User: The target is a bacterial MafI family immunity protein.

Target sequence: MFKFIRRLFYYVQADKNLKEATALVAESLIQAGYPERVQDVYDNIEHNESGLALENLCENLYDFSCPVPQKAYDLLERSGLAMDVDKDYWERLKPLIVK

Starting nanobody, numbered sequentially: QVQLQESGGGLVQPGGSLRLSCAASGSNFKIKMMGWYRQPPGKQREWVATIIMDYVTVYADSVKGRFAISRDNAKNTVYLQMNDLKPEDTAVYYCNAIPGSKQSWGQGTQVTVSS

The two are predicted to dock like this:
């Protein structure tokens, strides 16, 4: 079915977008003193918990007031929409966007 | 109980290159996140570069374009290729690994950039 194949591409693309966003914000988390939170995202993705990975990443960025590059925000949004995660998780990061 | 052993430090002229190595032992598990910090004389330790999984590399602004981090996945060994070295790069360089929730540190290797 074309719907099934399109849905599979959507999930694969969501994971790729989340991984790229995580790489873009990794420096912010490392500089804030929380390098283990970067590893946790990749661990969750590896264990098919990409929705939880996105939620936790956004929560950590918010709680630690980490700078978020615009491109990382856009990727978080695309990934969150694809995985049907509550938009509040990434939208609360808007005041932290830099550049 | 992860142990980290750095090597490859030394004295080099400005503009020169060095390659640091760090081997991790005491873990049956692949360490997903390894990196380098440095402590310049009389200053606090500062972050330099990190490699995540096999391929995600992130760098401090002061070394972007000059330093490259890589790893040998089969051996839990991480490398730091340092090019275009400047006197400001003089420091003790420490390897860092996060095998679980706690960071592990090496003993350090001295890098001195001097005319």
């Amino acid at each position: 079915m074309f719907k099934f194949i399109r849905r599979l591409f959507y999930y694969v693309q969501a994971d790729k977008n989340l991984k790229e966003a995580t790489a873009l914000v990794a420096e912010s988390l490392i500089q804030a003193g929380y390098p283990e939170r970067v590893q946790d995202v990749y661990d969750n993705i590896e264990h098919n918990e990409s929705g939880l990975a996105l939620e936790n990443l956004c929560e950590n960025l918010y709680d630690f007031s980490c700078p978020v590059p615009q491109k990382a925000y856009d990727l978080l949004e695309r990934s969150g929409l694809a995985m049907d995660v509550d938009k509040d998780y990434w939208e609360r990061l808007k005041p932290l966007i830099v550049k | 109980q992860v142990q980290l052993q750095e090597s490859g430090g030394g004295l080099v002229q400005p503009g020169g290159s060095l390659r640091l190595s760090c081997a991790a032992s005491g873990s049956n598990f692949k360490i997903k996140m390894m990196g380098w910090y440095r402590q310049p004389p009389g200053k606090q330790r500062e972050w330099v570069a990190t490699i995540i999984m096999d391929y995600v590399t992130v760098y401090a602004d002061s070394v972007k374009g000059r330093f490259a981090i890589s790893r040998d996945n089969a051996k839990n060994t991480v490398y730091l290729q340092m090019n275009d070295l400047k006197p400001e790069d003089t420091a003790v360089y420490y390897c860092n690994a996060i095998p679980g929730s706690k960071q592990s540190w090496g003993q350090g290797t001295q890098v001195t950039v001097s005319s």

Expert: All structures and outcomes here are computed, and none has been confirmed by experiment.

User: The first round is T50V/Q103L. Binder Thr50 in CDR2 rests against target Ile30, and Gln103 in CDR3 grazes target Pro35. Which way does binding move?

Expert: Sharply downward in the prediction, with no reliable pose. Both substitutions remove polar groups, but their effects can't be separated. The starting design remains the template, the best design so far.

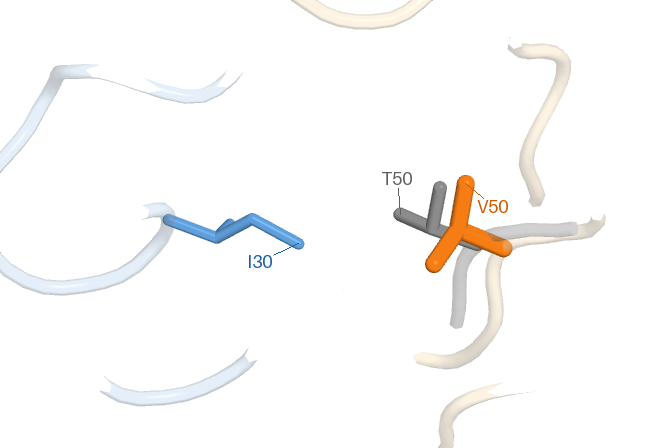
T50V beside target Ile30, with the old side chain gray, the new one orange and target residues blue. Here and below, any dashes link polar atoms that lie close in one sampled model; only those that persist from model to model count as bonds in the text.

User: Binder Gly100 in CDR3 just brushes target Gln39. Does G100L make the binder less effective?

Expert: Yes, it is predicted to be far less effective, and its placement becomes uncertain. Leucine may crowd the loop or restrict a bend that glycine allows.

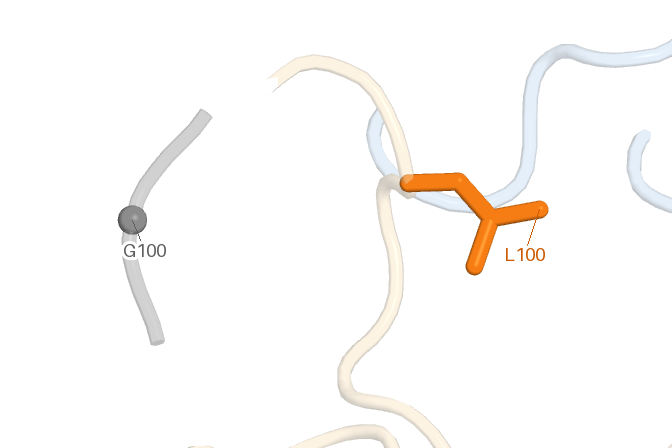
G100L, overlaid on the template's pose.

User: Is binding gained or reduced with G100I, at that same glycine by target Gln39?

Expert: Predicted binding is greatly reduced, again without a dependable pose. Two bulky replacements fare alike, suggesting a need for glycine's small size or flexibility.

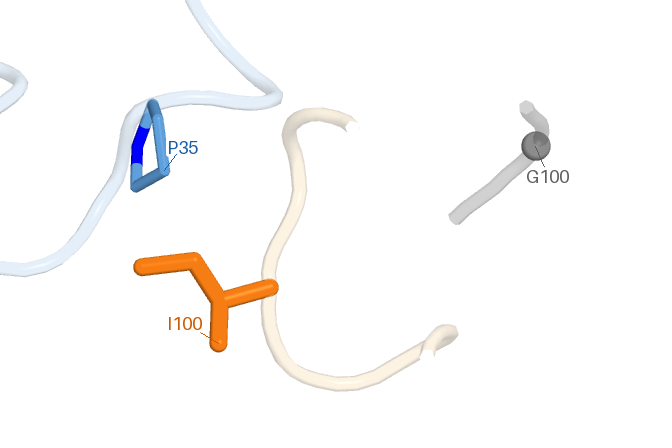
G100I near target Pro35, overlaid on the template's pose.

User: Binder Tyr59 in CDR2 lightly touches target Glu27. Does Y59H sacrifice binding strength?

Expert: No, predicted strength is about the same, and the template stays. Histidine keeps the light touch, so this peripheral spot seems to tolerate another ring. Elsewhere, binder Ile98 gains packing on target Gln39, while binder Val56 leaves target Tyr42.

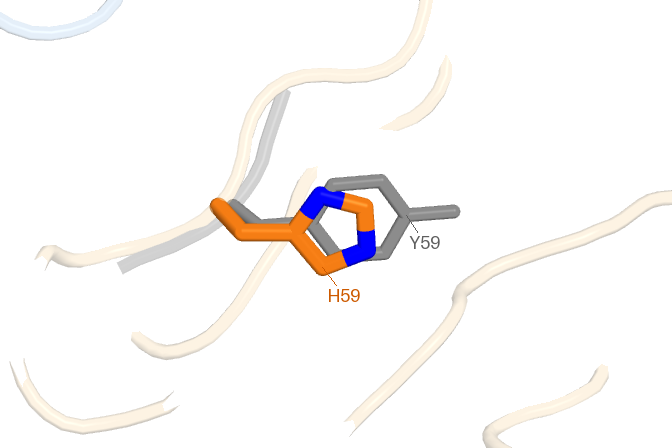
Y59H in the binder.

User: Binder Lys32 in CDR1 lies against target Gln39 and Asp43 and forms salt bridges with Asp43 and Glu46. Would K32G disrupt binding?

Expert: Yes, severely in the model, which finds no convincing arrangement. Glycine has neither the reach nor the positive charge that probably anchors the binder to this acidic patch.

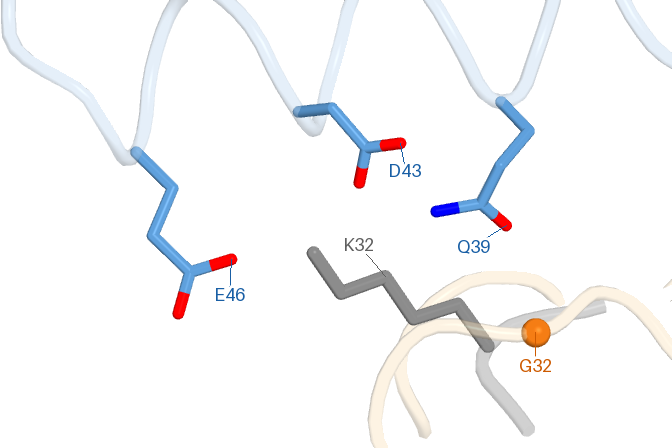
K32G with target Gln39, Asp43 and Glu46.

User: Binder Val56 in CDR2 nestles against target Ala23 and Tyr42. In which direction does V56W take binding?

Expert: Predicted binding deteriorates badly, and the pose is unresolved. Tryptophan is probably too large for the space valine occupies.

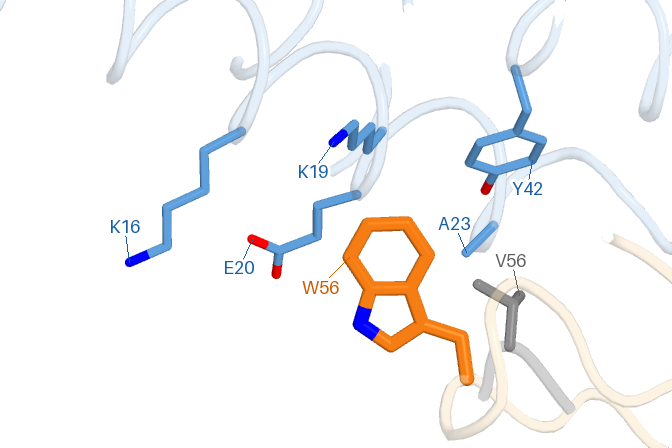
V56W among target Lys16, Lys19, Glu20, Ala23 and Tyr42.

User: Binder Ile98 in CDR3 contacts target Pro35 and Glu36, and its backbone hydrogen-bonds to Gln39. Does I98D leave the binder less effective?

Expert: Yes, far less by prediction, with no trustworthy pose. Aspartate would put a negative charge near target Glu36, so repulsion is a plausible cause.

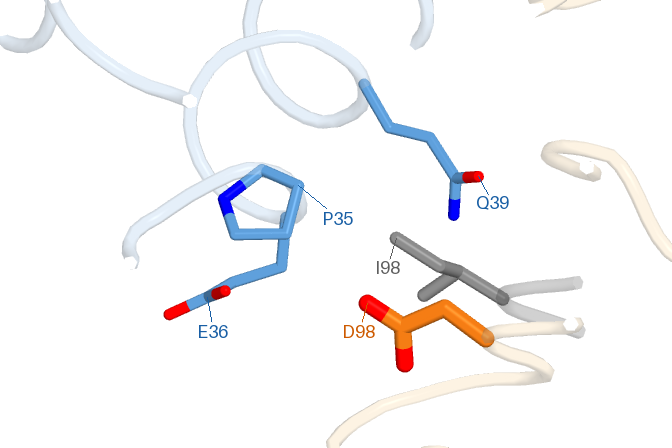
I98D with target Pro35, Glu36 and Gln39.

User: In CDR2, binder Ile52 sits against target Val38 and Tyr42, while Tyr55 skims target Lys19. Is binding gained or reduced with I52L/Y55D?

Expert: Gained, by a large predicted margin, and this becomes the template. Leu52 now packs against target Ala23 and Ala26, while Asp55 has no lasting contact. Binder Ile98 gains packing on target Gln39, binder Met33 leaves target Ile30, and binder Val56 leaves target Tyr42. Leucine's different branching may suit the small alanines, but neither substitution can be credited alone.

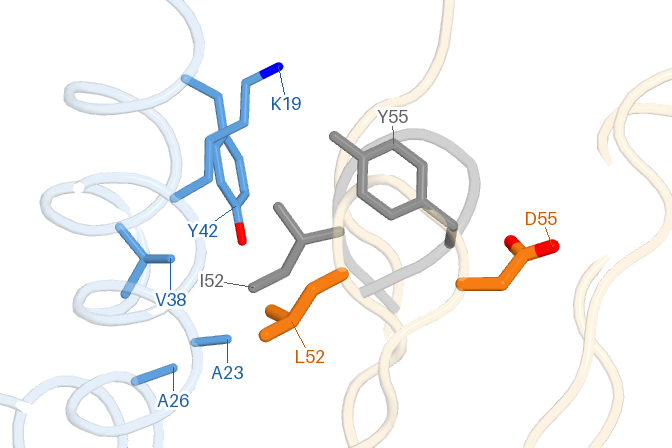
I52L/Y55D with target Lys19, Ala23, Ala26, Val38 and Tyr42.

User: Binder Asp54 in CDR2 has no persistent contact with the target. Does D54N cost binding strength?

Expert: Yes, a great deal of predicted strength is lost, along with any clear pose. The contacts don't explain this, though the charge might support the loop's shape or attract the target from a distance.

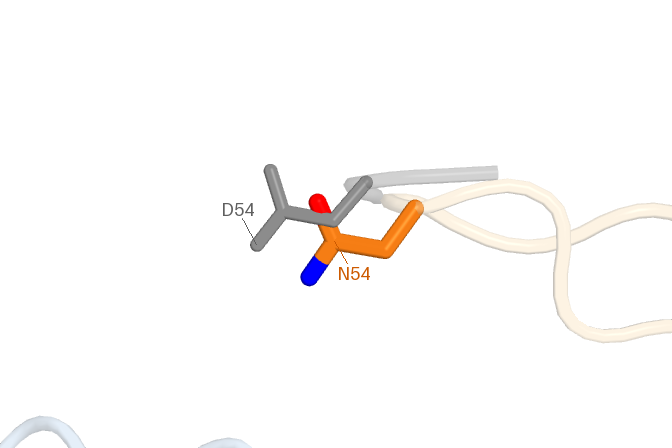
D54N in the binder.

User: Binder Met53 in CDR2 leans on target Lys19 and Tyr42. Would M53R disrupt binding?

Expert: Yes, the model shows heavy disruption and no settled pose. Methionine's flexible, nonpolar chain probably suits the tyrosine ring better than a charged arginine, which target Lys19 might also repel.

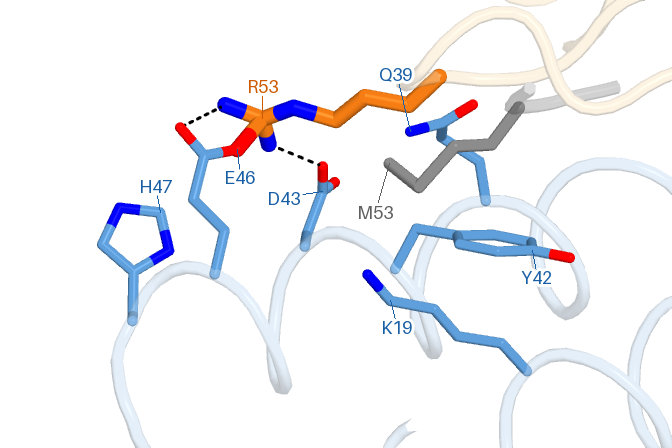
M53R among target Lys19, Gln39, Tyr42, Asp43, Glu46 and His47.

User: Binder Val58 in CDR2 now only grazes target Ala23 and Ile30. Which way does V58A shift binding?

Expert: Steeply downward in the prediction, leaving the docking uncertain. Such faint contacts hardly account for that, but valine may brace the strand and its neighbours better than alanine.

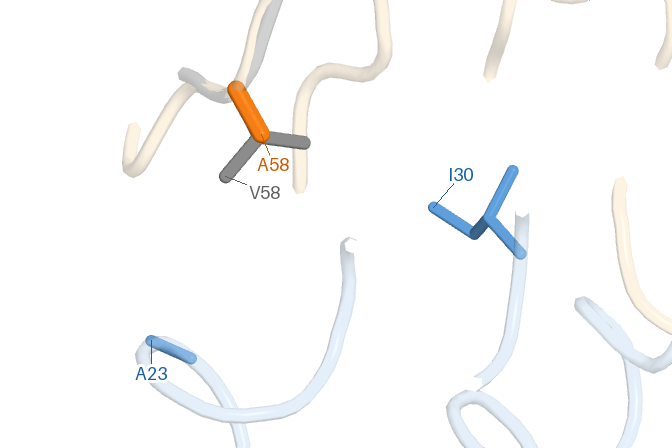
V58A with target Ala23 and Ile30, overlaid on the template's pose.

User: Binder Tyr59 still brushes target Glu27. Does Y59F render the binder less effective?

Expert: No, it is predicted to be more effective, and Phe59 joins the template. The light contact is unchanged and doesn't explain the gain. Together with the earlier histidine result, this suggests the tyrosine hydroxyl is dispensable.

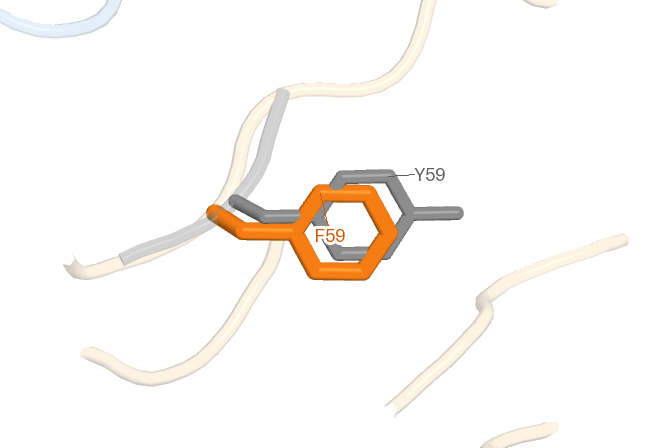
Y59F in the binder.

User: Binder Ile98 now packs against target Pro35, Glu36 and Gln39, keeping its backbone hydrogen bond to Gln39. Is binding gained or reduced with I98N?

Expert: Predicted binding is gained, and Asn98 enters the template. It packs only against target Gln39, without that backbone bond, and binder Gln103 loses a hydrogen bond to target Glu36. Meanwhile binder Pro99 picks up target Pro35, Val56 meets target Ala23, and Val58 meets target Glu27. A neutral amide may let the binder settle differently while avoiding the repulsion suspected for aspartate on the starting template.

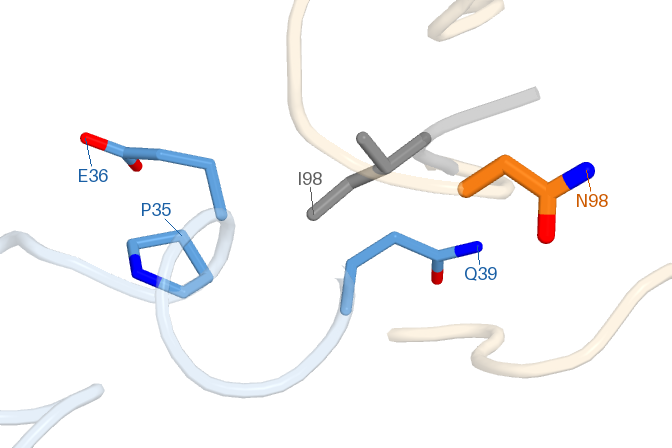
I98N with target Pro35, Glu36 and Gln39.

User: Binder Pro99 in CDR3 rests on target Pro35, Glu36 and Gln39. Does P99R sacrifice binding strength?

Expert: Yes, predicted strength falls a long way. Arg99 merely skims target Gln39, and binder Met33 shifts from target Tyr42 toward Ile30 and Pro35. Proline's compact, rigid ring probably holds the loop against the target in a way arginine can't.

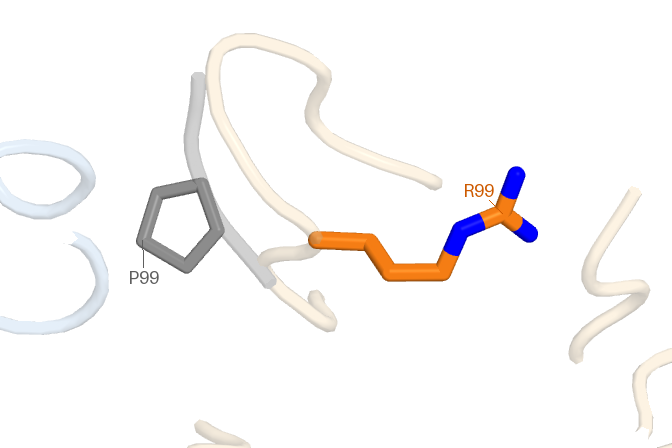
P99R, with the template overlaid on the variant's pose.

User: Binder Met33 in CDR1 lies across target Val38, Gln39 and Tyr42. Would M33N disrupt binding?

Expert: Yes, drastically in the prediction, and no credible pose emerges. A short, polar asparagine likely can't cover this largely hydrophobic patch.

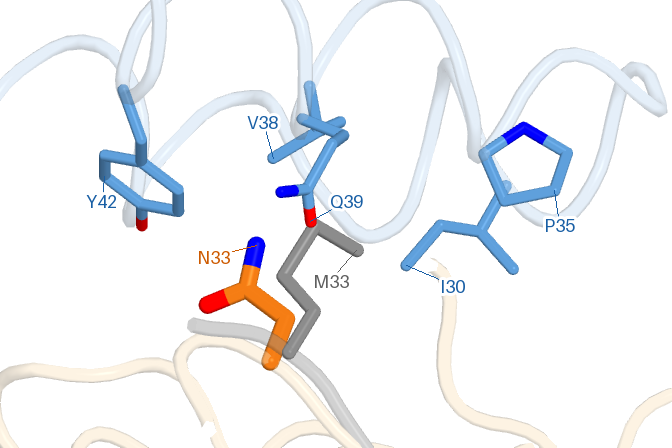
M33N with target Ile30, Pro35, Val38, Gln39 and Tyr42, overlaid on the template's pose.

User: Binder Met53 now contacts target Tyr42, and Pro99 sits on target Pro35, Glu36 and Gln39. Where does M53R/P99L take binding?

Expert: Far downward in the model, with no well-defined pose. M53R alone did similar damage on an earlier template and could be sufficient here, so this round says little about Leu99.

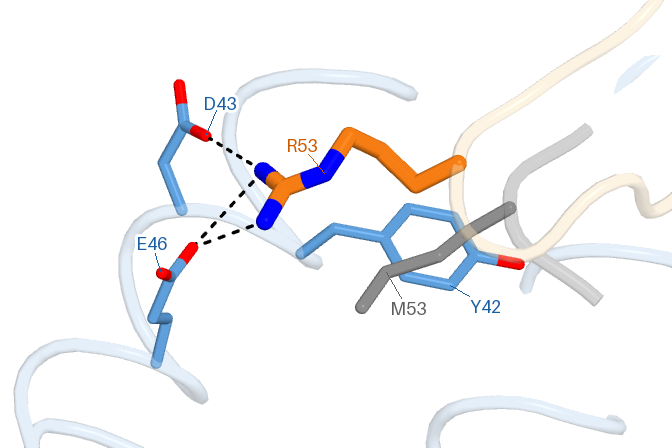
M53R with target Tyr42, Asp43 and Glu46.

User: On the current template, binder Asp54 just reaches target Lys19. Does D54N make this binder less effective?

Expert: Yes, it is predicted to be less effective, though the drop is smaller than before. Asn54 keeps the faint contact. Losing a loose attraction to the lysine could contribute on both templates, but that remains an inference.

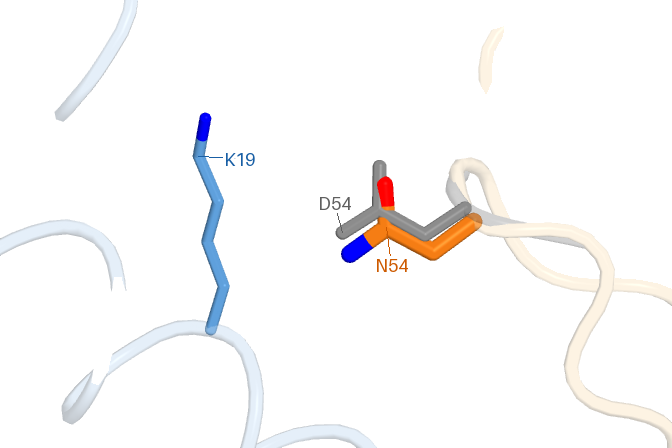
D54N beside target Lys19.

User: Is binding gained or reduced with P99L alone, replacing the binder proline that lies on target Pro35, Glu36 and Gln39?

Expert: Greatly reduced, by prediction. Leu99 holds no stable contact. Binder Lys32 and Met33 both leave target Tyr42, Met33 gains target Pro35, and binder Val56 leaves target Ala23. Since both charged and hydrophobic replacements fare poorly, proline's shape is probably what matters.

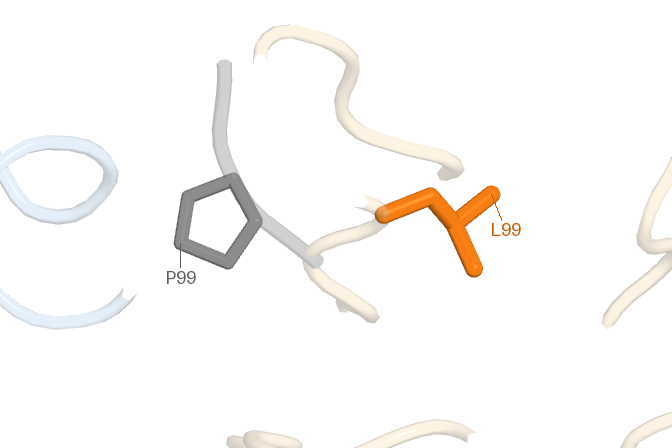
P99L, with the template overlaid on the variant's pose.

User: Which design comes out best overall?

Expert: The one carrying I52L/Y55D/Y59F/I98N. Its predicted binding is far better than the starting design's, and its interface is modelled with confidence.

Final sequence: QVQLQESGGGLVQPGGSLRLSCAASGSNFKIKMMGWYRQPPGKQREWVATILMDDVTVFADSVKGRFAISRDNAKNTVYLQMNDLKPEDTAVYYCNANPGSKQSWGQGTQVTVSS

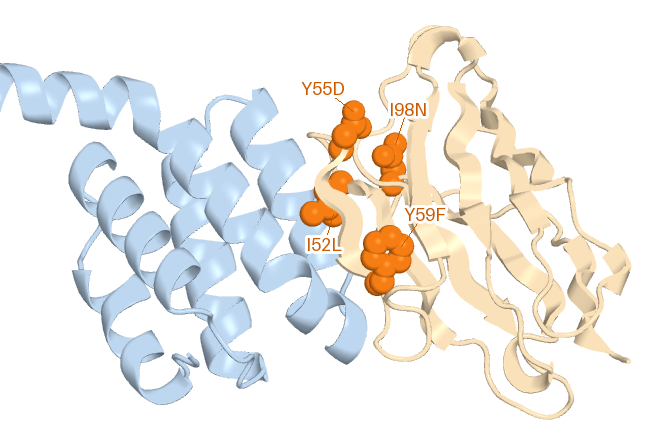
The final complex, with the target pale blue, the binder pale orange and side chains that differ from the start as orange spheres.

User: What does this target want from a binder?

Expert: The predictions favor close-fitting nonpolar side chains against its helices, flanked by lysines that meet its acidic residues. Binder Lys32 pairs with target Asp43 and Glu46, while framework Lys64 pairs with target Glu27. Binder Met33 covers target Val38, Gln39 and Tyr42, and Met53 also leans on that tyrosine. Binder Leu52 fits against target Ala23 and Ala26, though it was only tried together with Asp55. Valines suit binder positions 56 and 58, by target Ala23 and Glu27.

Binder Trp47 and Thr50 cover target Ile30, with the tryptophan also reaching Glu27 and Gln31, though neither was changed alone. In CDR3, the predictions favor neutral Asn98 against target Gln39, rigid Pro99 over target Pro35, Glu36 and Gln39, and glycine at 100. At the binder's periphery they prefer Asp54 and Phe59, for less clear reasons.

They argue against removing the binder's Lys32 side chain, swapping Met33 or Met53 for the polar residues tried, shrinking Val58, adding bulk at 56 or 100, placing a negative charge at 98, neutralizing Asp54 or replacing Pro99.